# Minibinder variants against a Colwellia psychrerythraea outer membrane β-barrel protein

The target was an outer membrane protein β-barrel domain-containing protein from Colwellia psychrerythraea.

Target sequence: MILVFSTASMAENSENISVGFGLDHGFLGGKYAINRDKNKYYAALGVLSYSSESGIGLGYGLGWERLIFESNHSAGLFLGTVAATLKSESAITYYGMSANYNYYFSGYSNSSFVLGASVYSGVTSEDVYDKNTSGLLIKIAYQW

Starting minibinder: NPPSHMTPEESVAVSLFILGLGLAIISAANIAQLDADGKDDKATKKLKEELKARYAFGMKVVEENKDTFFRPFYEELAAQ

The predicted pose of the binder on its target:
């Protein structure tokens, strides 16, 4: 097994990955981040939706977060897939943005369990009754 | 005081625990949304059964990895 971890926690620049459930992980997936001092810039990719009739709907996007207090809290913004509605024969994907809060149990710059929440708003180009959606989603992840 | 170091095996178990839990949560949320839609046709029932099986699989993955996921916390508490 090949596992690669980038741990430059005392340096201004580092890279890391996390796995989780949340908008900034593509719903069920992963997040690749580039860290620059208190800022984290990231890309998300995961599975947003799946059914045997509709196939796999990808979750993805780009985001930014920043350490906002001492060592455990961050806030940020995400742009990308924010919701899906699963129907019997299709899946409706909503694109938009979210504002995010994260709590890093072992600290923002360390390998850590993460709990967080997102408030989101998005739109779909699909020809459906509900063109817009907004809401709140809890996140659970682990960052290396 | 969360754990500071993981073996490769622990990293896999943490990943599987989180992904299994997420899968179960998403499946339950999708079932609830379909229930709220109120449709009772055969295609919707089939999708709900698919989601119920997915929920069960997610929870099975959670159960299989929970001891490894929580072991560092138990050891830390026992050391107090």
């Amino acid at each position: 097994m090949i596992l690669v971890f980038s741990t430059a926690s005392m340096a201004e620049n580092s890279e890391n990955i996390s796995v989780g459930f949340g908008l900034d992980h593509g719903f069920l997936g992963g997040k690749y981040a580039i860290n620059r001092d208190k800022n984290k810039y990231y890309a998300a990719l995961g599975v947003l939706s799946y059914s045997s009739e509709s196939g796999i709907g990808l979750g993805y996007g780009l985001g930014w977060e920043r350490l906002i207090f001492e060592s455990n809290h961050s806030a940020g913004l995400f742009l990308g897939t924010v919701a899906a509605t699963l129907k019997s024969e299709s899946a409706i994907t909503y694109y938009g943005m979210s504002a995010n809060y994260n709590y890093y149990f072992s600290g923002y710059s360390n390998s850590s369990f993460v709990l967080g929440a997102s408030v989101y708003s998005g739109v779909t180009s699909e020809d459906v009754y509900d063109k817009n959606t907004s809401g709140l989603l809890i996140k659970i992840a682990y960052q290396w | 005081n969360p754990p500071s170091h993981m073996t490769p095996e622990e990293s896999v178990a943490v990943s599987l625990f989180i992904l299994g839990l997420g899968l179960a949560i998403i499946s339950a949320a999708n079932i609830a949304q379909l229930d709220a839609d109120g449709k009772d046709d055969k295609a919707t029932k089939k999708l709900k059964e698919e989601l119920k099986a997915r929920y069960a699989f997610g929870m099975k993955v959670v159960e299989e990895n929970k001891d490894t996921f929580f072991r560092p916390f138990y050891e830390e508490l026992a050391a107090q």

All structures and binding effects here are model predictions, not experimental findings.

## L34M + A43E + T44I

Versus the starting design, the first parent, this variant was probably a much weaker binder. The binder's L34, in helix 1, had grazed target L86, while A43 and T44, in helix 2, had grazed target S88. The variant could not be placed reliably on the target, and such marginal contacts did not explain why.

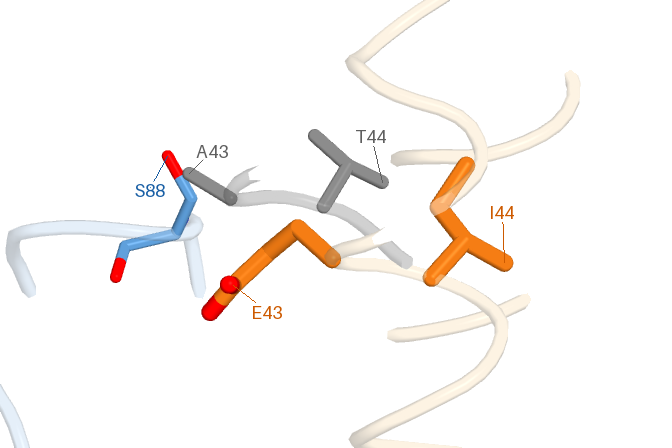
A43E and T44I near target S88, laid onto the parent's pose, with old side chains gray, new ones orange and target residues blue. Throughout, dashed lines are the polar contacts of just the one model drawn; only those that persist from model to model count as bonds in the text.

## A43M + E50H

This variant was predicted to associate with the target far less readily than the parent. A43 had been peripheral, but E50 in helix 2 had hydrogen-bonded to target S52, including its backbone. No dependable complex emerged, possibly because histidine lacks the reach and paired oxygen acceptors of glutamate.

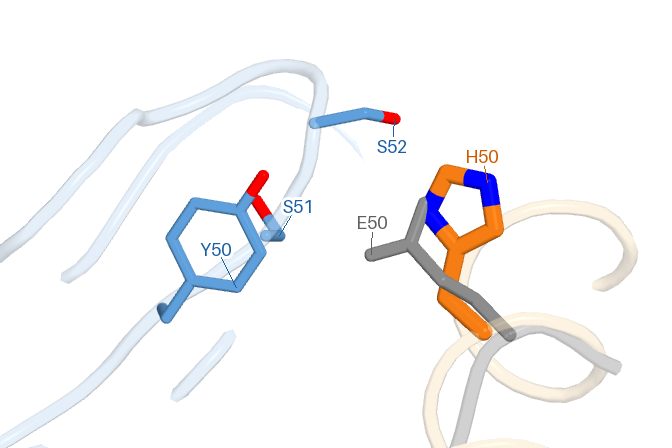
E50H laid onto the parent's pose, with target Y50, S51 and S52.

## V12I + S15Y

Modelling V12I + S15Y suggested much poorer binding. In helix 1, V12 had made no lasting contact, and S15 had lightly touched target V19 and W144. The variant's binding mode was uncertain. A tyrosine ring may have been too large for the space serine occupied.

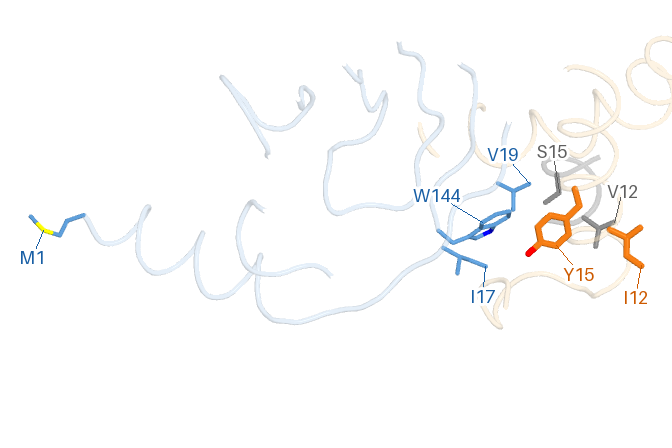
S15Y and V12I with target M1, I17, V19 and W144.

## P3K + E50R

The predicted affinity of this variant was far lower than the parent's. P3, in the binder's N-terminal loop, had only brushed target Y142. E50R replaced the hydrogen-bond acceptor facing target S52 with a longer, positively charged donor. That seemed the likelier cause, though no reliable structure was available to check it.

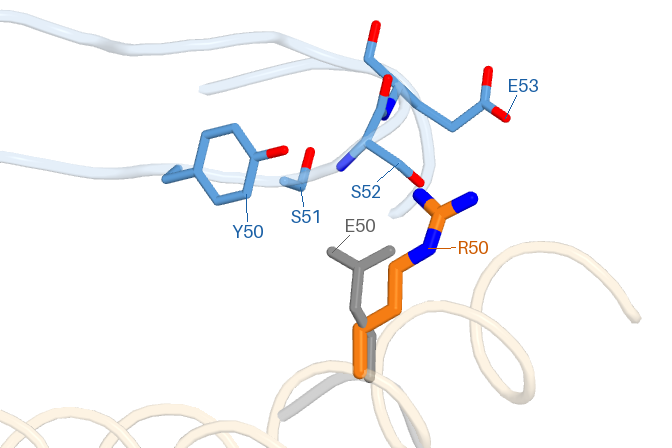
E50R laid onto the parent's pose, with target Y50, S51, S52 and E53.

## L23M + N30L + R54P

Carrying these substitutions, the binder was expected to be severely impaired. In helix 1, L23 had rested against target L28 and N30 against target L86. In helix 2, R54 had lain along target Y50 and hydrogen-bonded to its backbone. No trustworthy arrangement was found. Proline cannot donate that bond and tends to disrupt helices, but its share of the loss was not isolated.

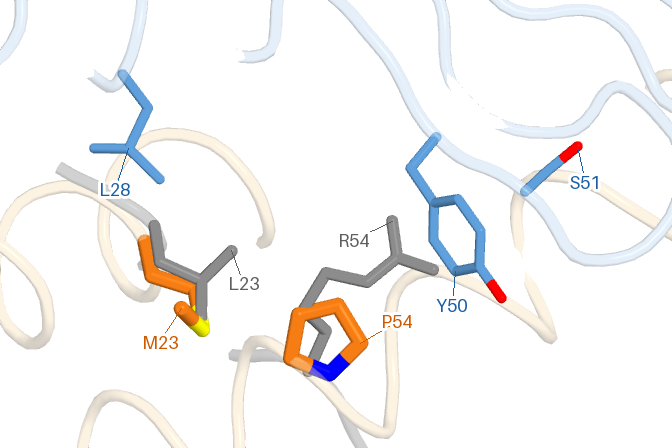
L23M and R54P laid onto the parent's pose, with target L28, Y50 and S51.

## S11A + I26G + A43D

Set against the parent, this variant's computed binding was far inferior. The binder's S11 had hydrogen-bonded to target W144, I26 had leaned on target F21, and A43 had sat at the margin. The variant had no clear docking position. Losing the serine hydroxyl may have mattered, as may adding a flexible glycine to helix 1.

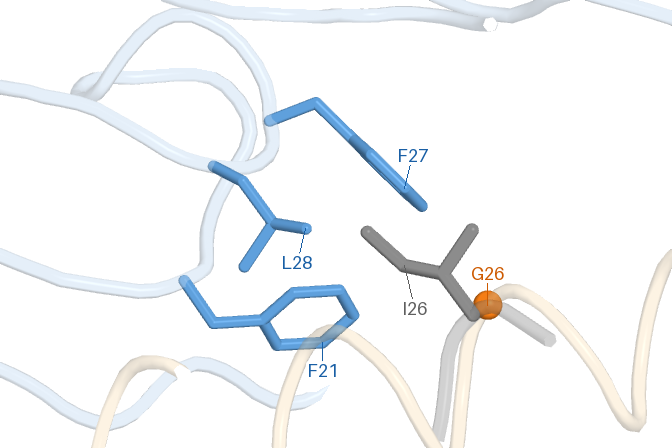
I26G with target F21, F27 and L28.

## S15I + A43T + R54M

Versus the parent, this variant was probably a much weaker binder, and its placement was unresolved. S15 and A43 had made only glancing contacts. Isoleucine may have crowded position 15 near target V19 and W144, and methionine could not reproduce R54's hydrogen bond to the backbone of target Y50.

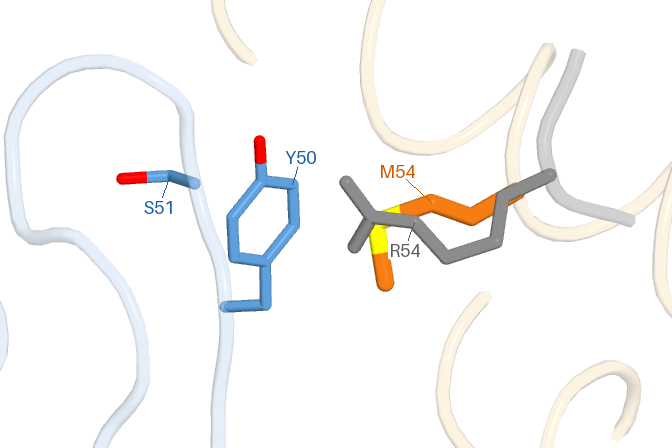
R54M with target Y50 and S51.

## M6K + I18T

This variant was predicted to associate far less readily than the parent. The binder's M6, in the N-terminal loop, had lain against target Y142, while I18 in helix 1 had covered target G20, I140, A141 and Y142. No convincing complex was obtained. Both substitutions brought polarity to a largely hydrophobic strand surface, which plausibly weakened the packing.

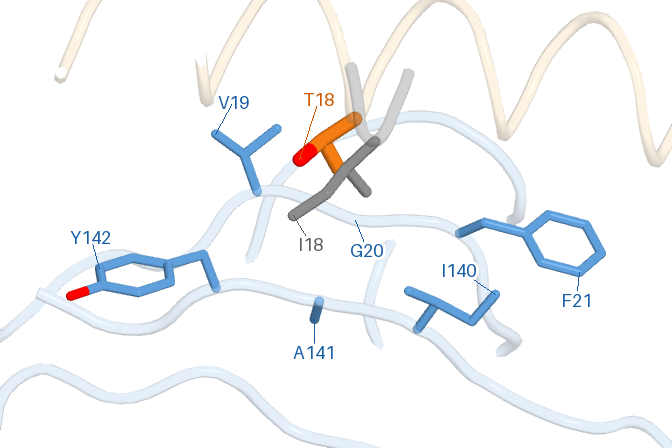
I18T laid onto the parent's pose, with target V19, G20, F21, I140, A141 and Y142.

## I18F + G22A + L34F

Modelling this variant suggested much poorer binding. Every substitution enlarged a helix 1 residue: I18 over target G20 and I140 to Y142, G22 close to target F21 and L28, and L34 beside target L86. The variant could not be positioned with confidence. With the hydrophobic character preserved, crowding was a reasonable guess.

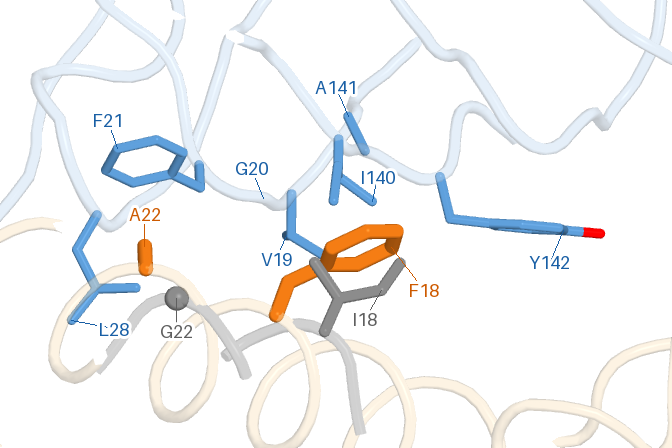
I18F and G22A with target V19, G20, F21, L28, I140, A141 and Y142.

## I18N + Q33P + R54K

Predicted affinity was far below the parent's, and the bound arrangement was unclear. Asparagine put a polar amide on the hydrophobic patch I18 had covered. Proline removed Q33's hydrogen bond to the backbone of target L86 and could have kinked helix 1. Lysine kept R54's charge but changed the group facing target Y50. Any of these might have contributed.

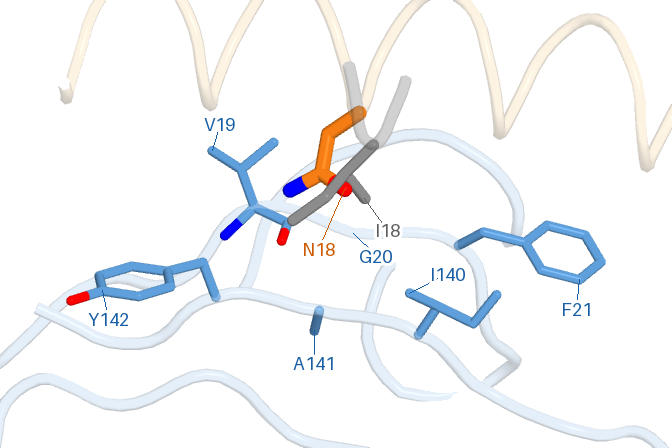
I18N laid onto the parent's pose, with target V19, G20, F21, I140, A141 and Y142.

## N1Q + I26A + R54Q

With these substitutions, the binder was predicted to bind better, and it became the new parent. Position 1 had no persistent target contact before or after. Where I26 had met target F21, A26 met target F27. Q54 gave up arginine's packing against target Y50 but kept the hydrogen bond to its backbone. The binder's S15 also settled against target V19.

Alanine, smaller than isoleucine and more helix-favoring than glycine, may have let helix 1 seat better, although no substitution was tested alone. Position 54 evidently did not need a positive charge.

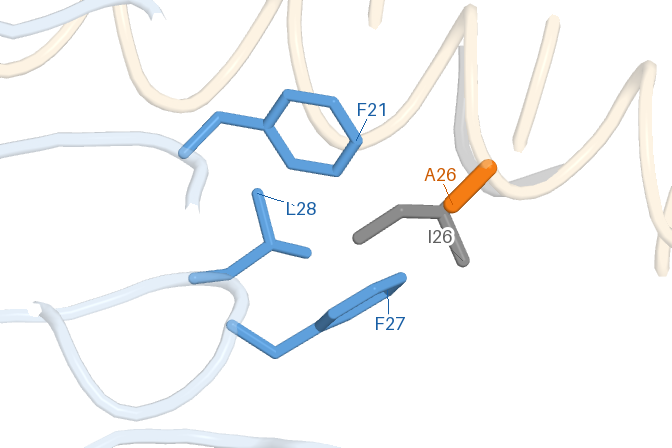
I26A with target F21, F27 and L28.

## L23I + E50I

Set against the new parent, computed binding was far inferior, with no credible docked structure. L23I altered the branching of the side chain facing target L28. E50 had nestled against target S51 and S52, and isoleucine could not make its hydrogen bonds to S52. Every replacement of E50 had accompanied a large predicted loss, though always alongside another substitution.

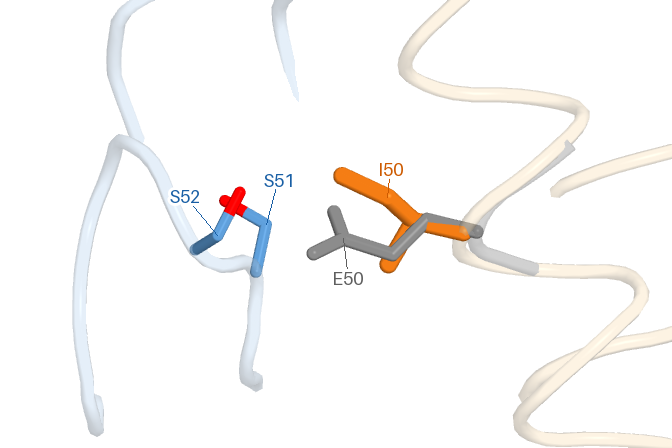
E50I laid onto the parent's pose, with target S51 and S52.

## A43T + L51F

Versus the parent, this variant was probably the weaker binder. In helix 2, T43 reached target E53 where alanine had skimmed target S88, and F51 brushed target Y50 where leucine had brushed target L86. The binder's L47 left target L86 and K87 for E53, and Q54 lost its bond to target Y50. Binder I18 gained a contact with target F113, apparently too little to compensate. The larger side chains may have nudged helix 2 out of place.

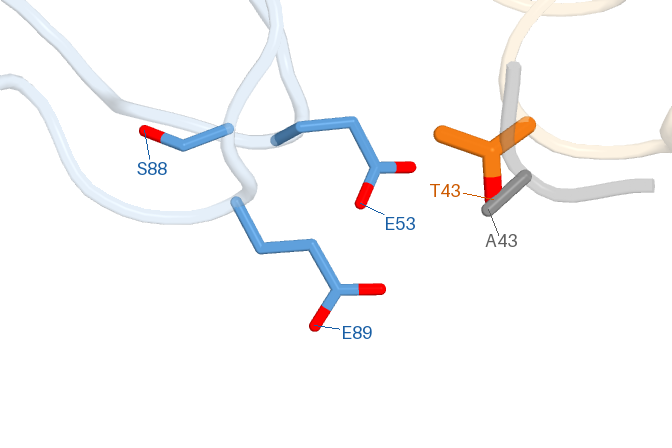
A43T with target E53, S88 and E89.

## D37E + P72L

This variant was predicted to associate far more readily than the parent, and it replaced it. In helix 1, D37 had formed a salt bridge with target K87 in the starting design but hardly reached it in the parent. The longer E37 restored that bridge. In helix 2, P72 had lacked a stable contact, whereas L72 lay against target F113. The binder's V14 also met F113, and its F73 met target F105 and F113.

Replacing proline probably regularized the end of helix 2 while adding a hydrophobic partner for the aromatic patch. The gain could not be divided between the two substitutions.

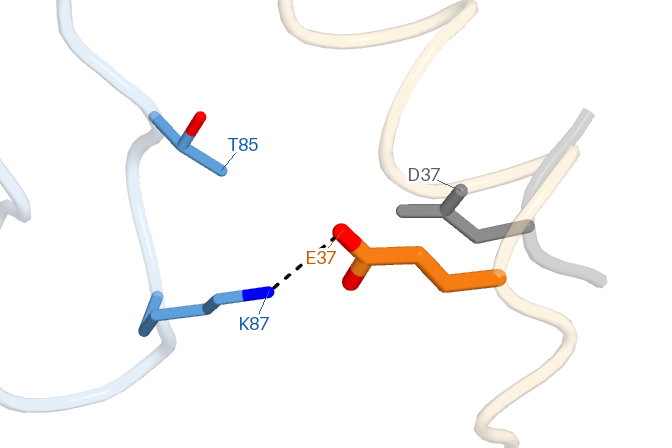
D37E with target T85 and K87.

## F69R + L72F

Modelling F69R + L72F suggested much poorer binding than the parent's. The binder's F69 and L72 had both pressed against target F113, and neither replacement held on to the target. Binder E76 lost its hydrogen bonds to target S106, and S15 lost contact with target V19. A charged arginine likely suited this nonpolar patch poorly, so phenylalanine at 72 could not be judged separately.

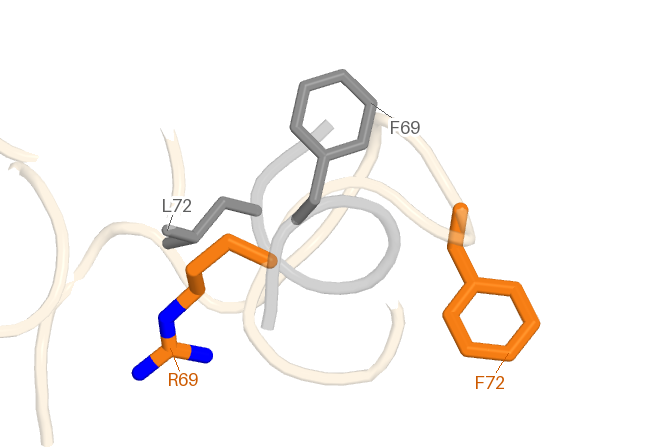
F69R and L72F, with the parent laid onto the variant's pose and no target residues drawn.

## L34E + E76L

The predicted affinity of this variant was lower than the parent's. E34 lost leucine's faint contact with target L86. E76, late in helix 2, had fitted among target F105, S106, S112 and F113, hydrogen-bonding to both serines and to the backbone of S106 and F113. L76 merely grazed S106. Binder L47 also parted from target K87, and L72 from target F113. Despite the nearby aromatic rings, this site seemed to need a hydrogen-bond acceptor.

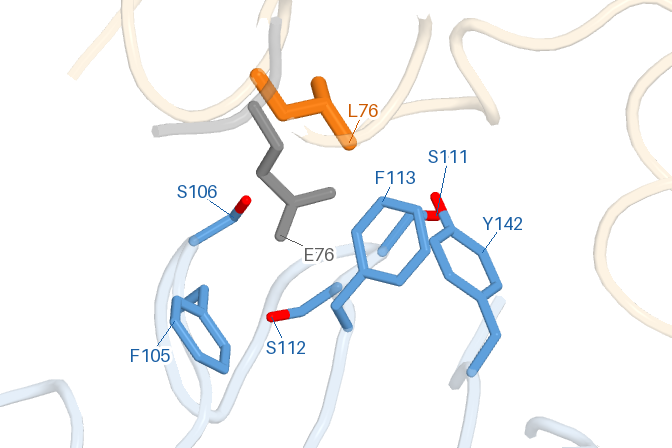
E76L with target F105, S106, S111, S112, F113 and Y142.

## E37I + L77P

Carrying E37I + L77P, the binder was expected to be severely impaired relative to the parent. E37's salt bridge with target K87 and L77's contact with target F105 both disappeared, and the binder shifted. Its V14, S15 and I18 lost contact with target F113, V19 and G20, respectively. New contacts, from I18 to target F113, A26 to F21 and F73 to Y142, apparently did not compensate. Proline may also have frayed the end of helix 2.

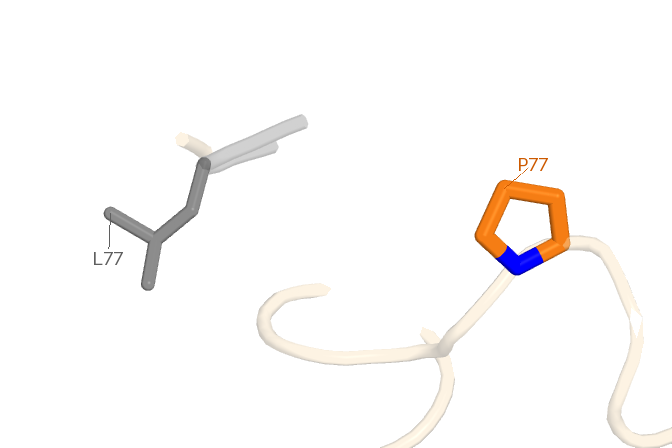
L77P, with the parent laid onto the variant's pose and no target residues drawn.

## L23M + Q54E + E76R

Set against the parent, this variant's computed binding was inferior. M23 kept only a weak touch on target L28. E54, whose carboxylate cannot donate as glutamine's amide does, lost the bond to the backbone of target Y50. R76 still lay against target F113 but made none of glutamate's hydrogen bonds. Each loss could have contributed.

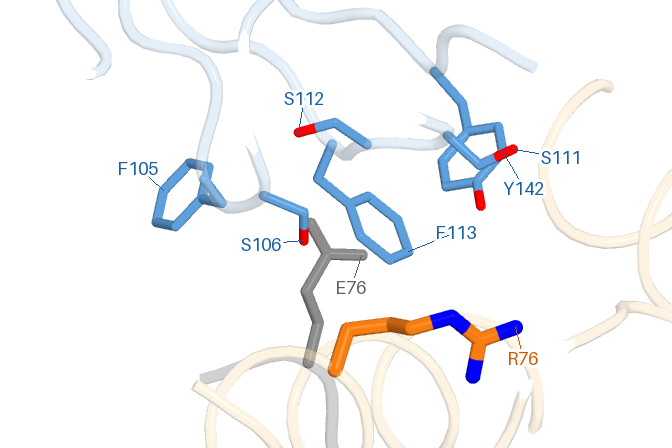
E76R with target F105, S106, S111, S112, F113 and Y142.

## Final design and target preferences

The best design carried N1Q + I26A + D37E + R54Q + P72L. It was predicted to bind far better than the starting design, with a confidently modelled interface.

Final sequence: QPPSHMTPEESVAVSLFILGLGLAIASAANIAQLDAEGKDDKATKKLKEELKAQYAFGMKVVEENKDTFFRLFYEELAAQ

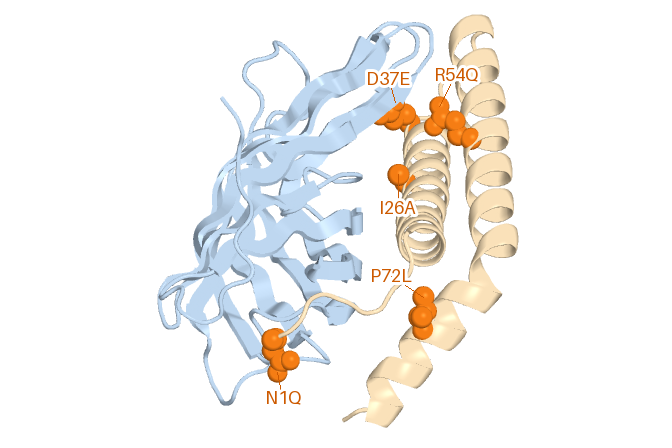
The whole final complex, with the target pale blue, the binder pale orange and side chains that differ from the start as orange spheres.

The predictions favored a mostly hydrophobic helix 1 face against the target's strands and neighboring loop. I18 covered target G20 and I140 to Y142, flanked by M6 and V14 on Y142, L19 and L23 on L28, and I25 on F21. Small residues suited binder positions 15 and 26, near target V19 and F27. On helix 2, the predictions favored nonpolar F69, L72, F73 and L77 around target F105 and F113, and L47 against target L86 and K87.

The favored polar anchors were glutamates at binder position 37 for target K87, at 50 for target S52, and at 76 for target S106, S112 and the F113 backbone. K46 paired with target E53, and a donor such as Q54 suited the backbone of target Y50.

The predictions argued against polar or aromatic replacements for I18, extra bulk at 15, charge at 69, prolines within the helices and loss of the anchoring glutamates. Because every variant combined substitutions, these preferences remain inferences at any single position.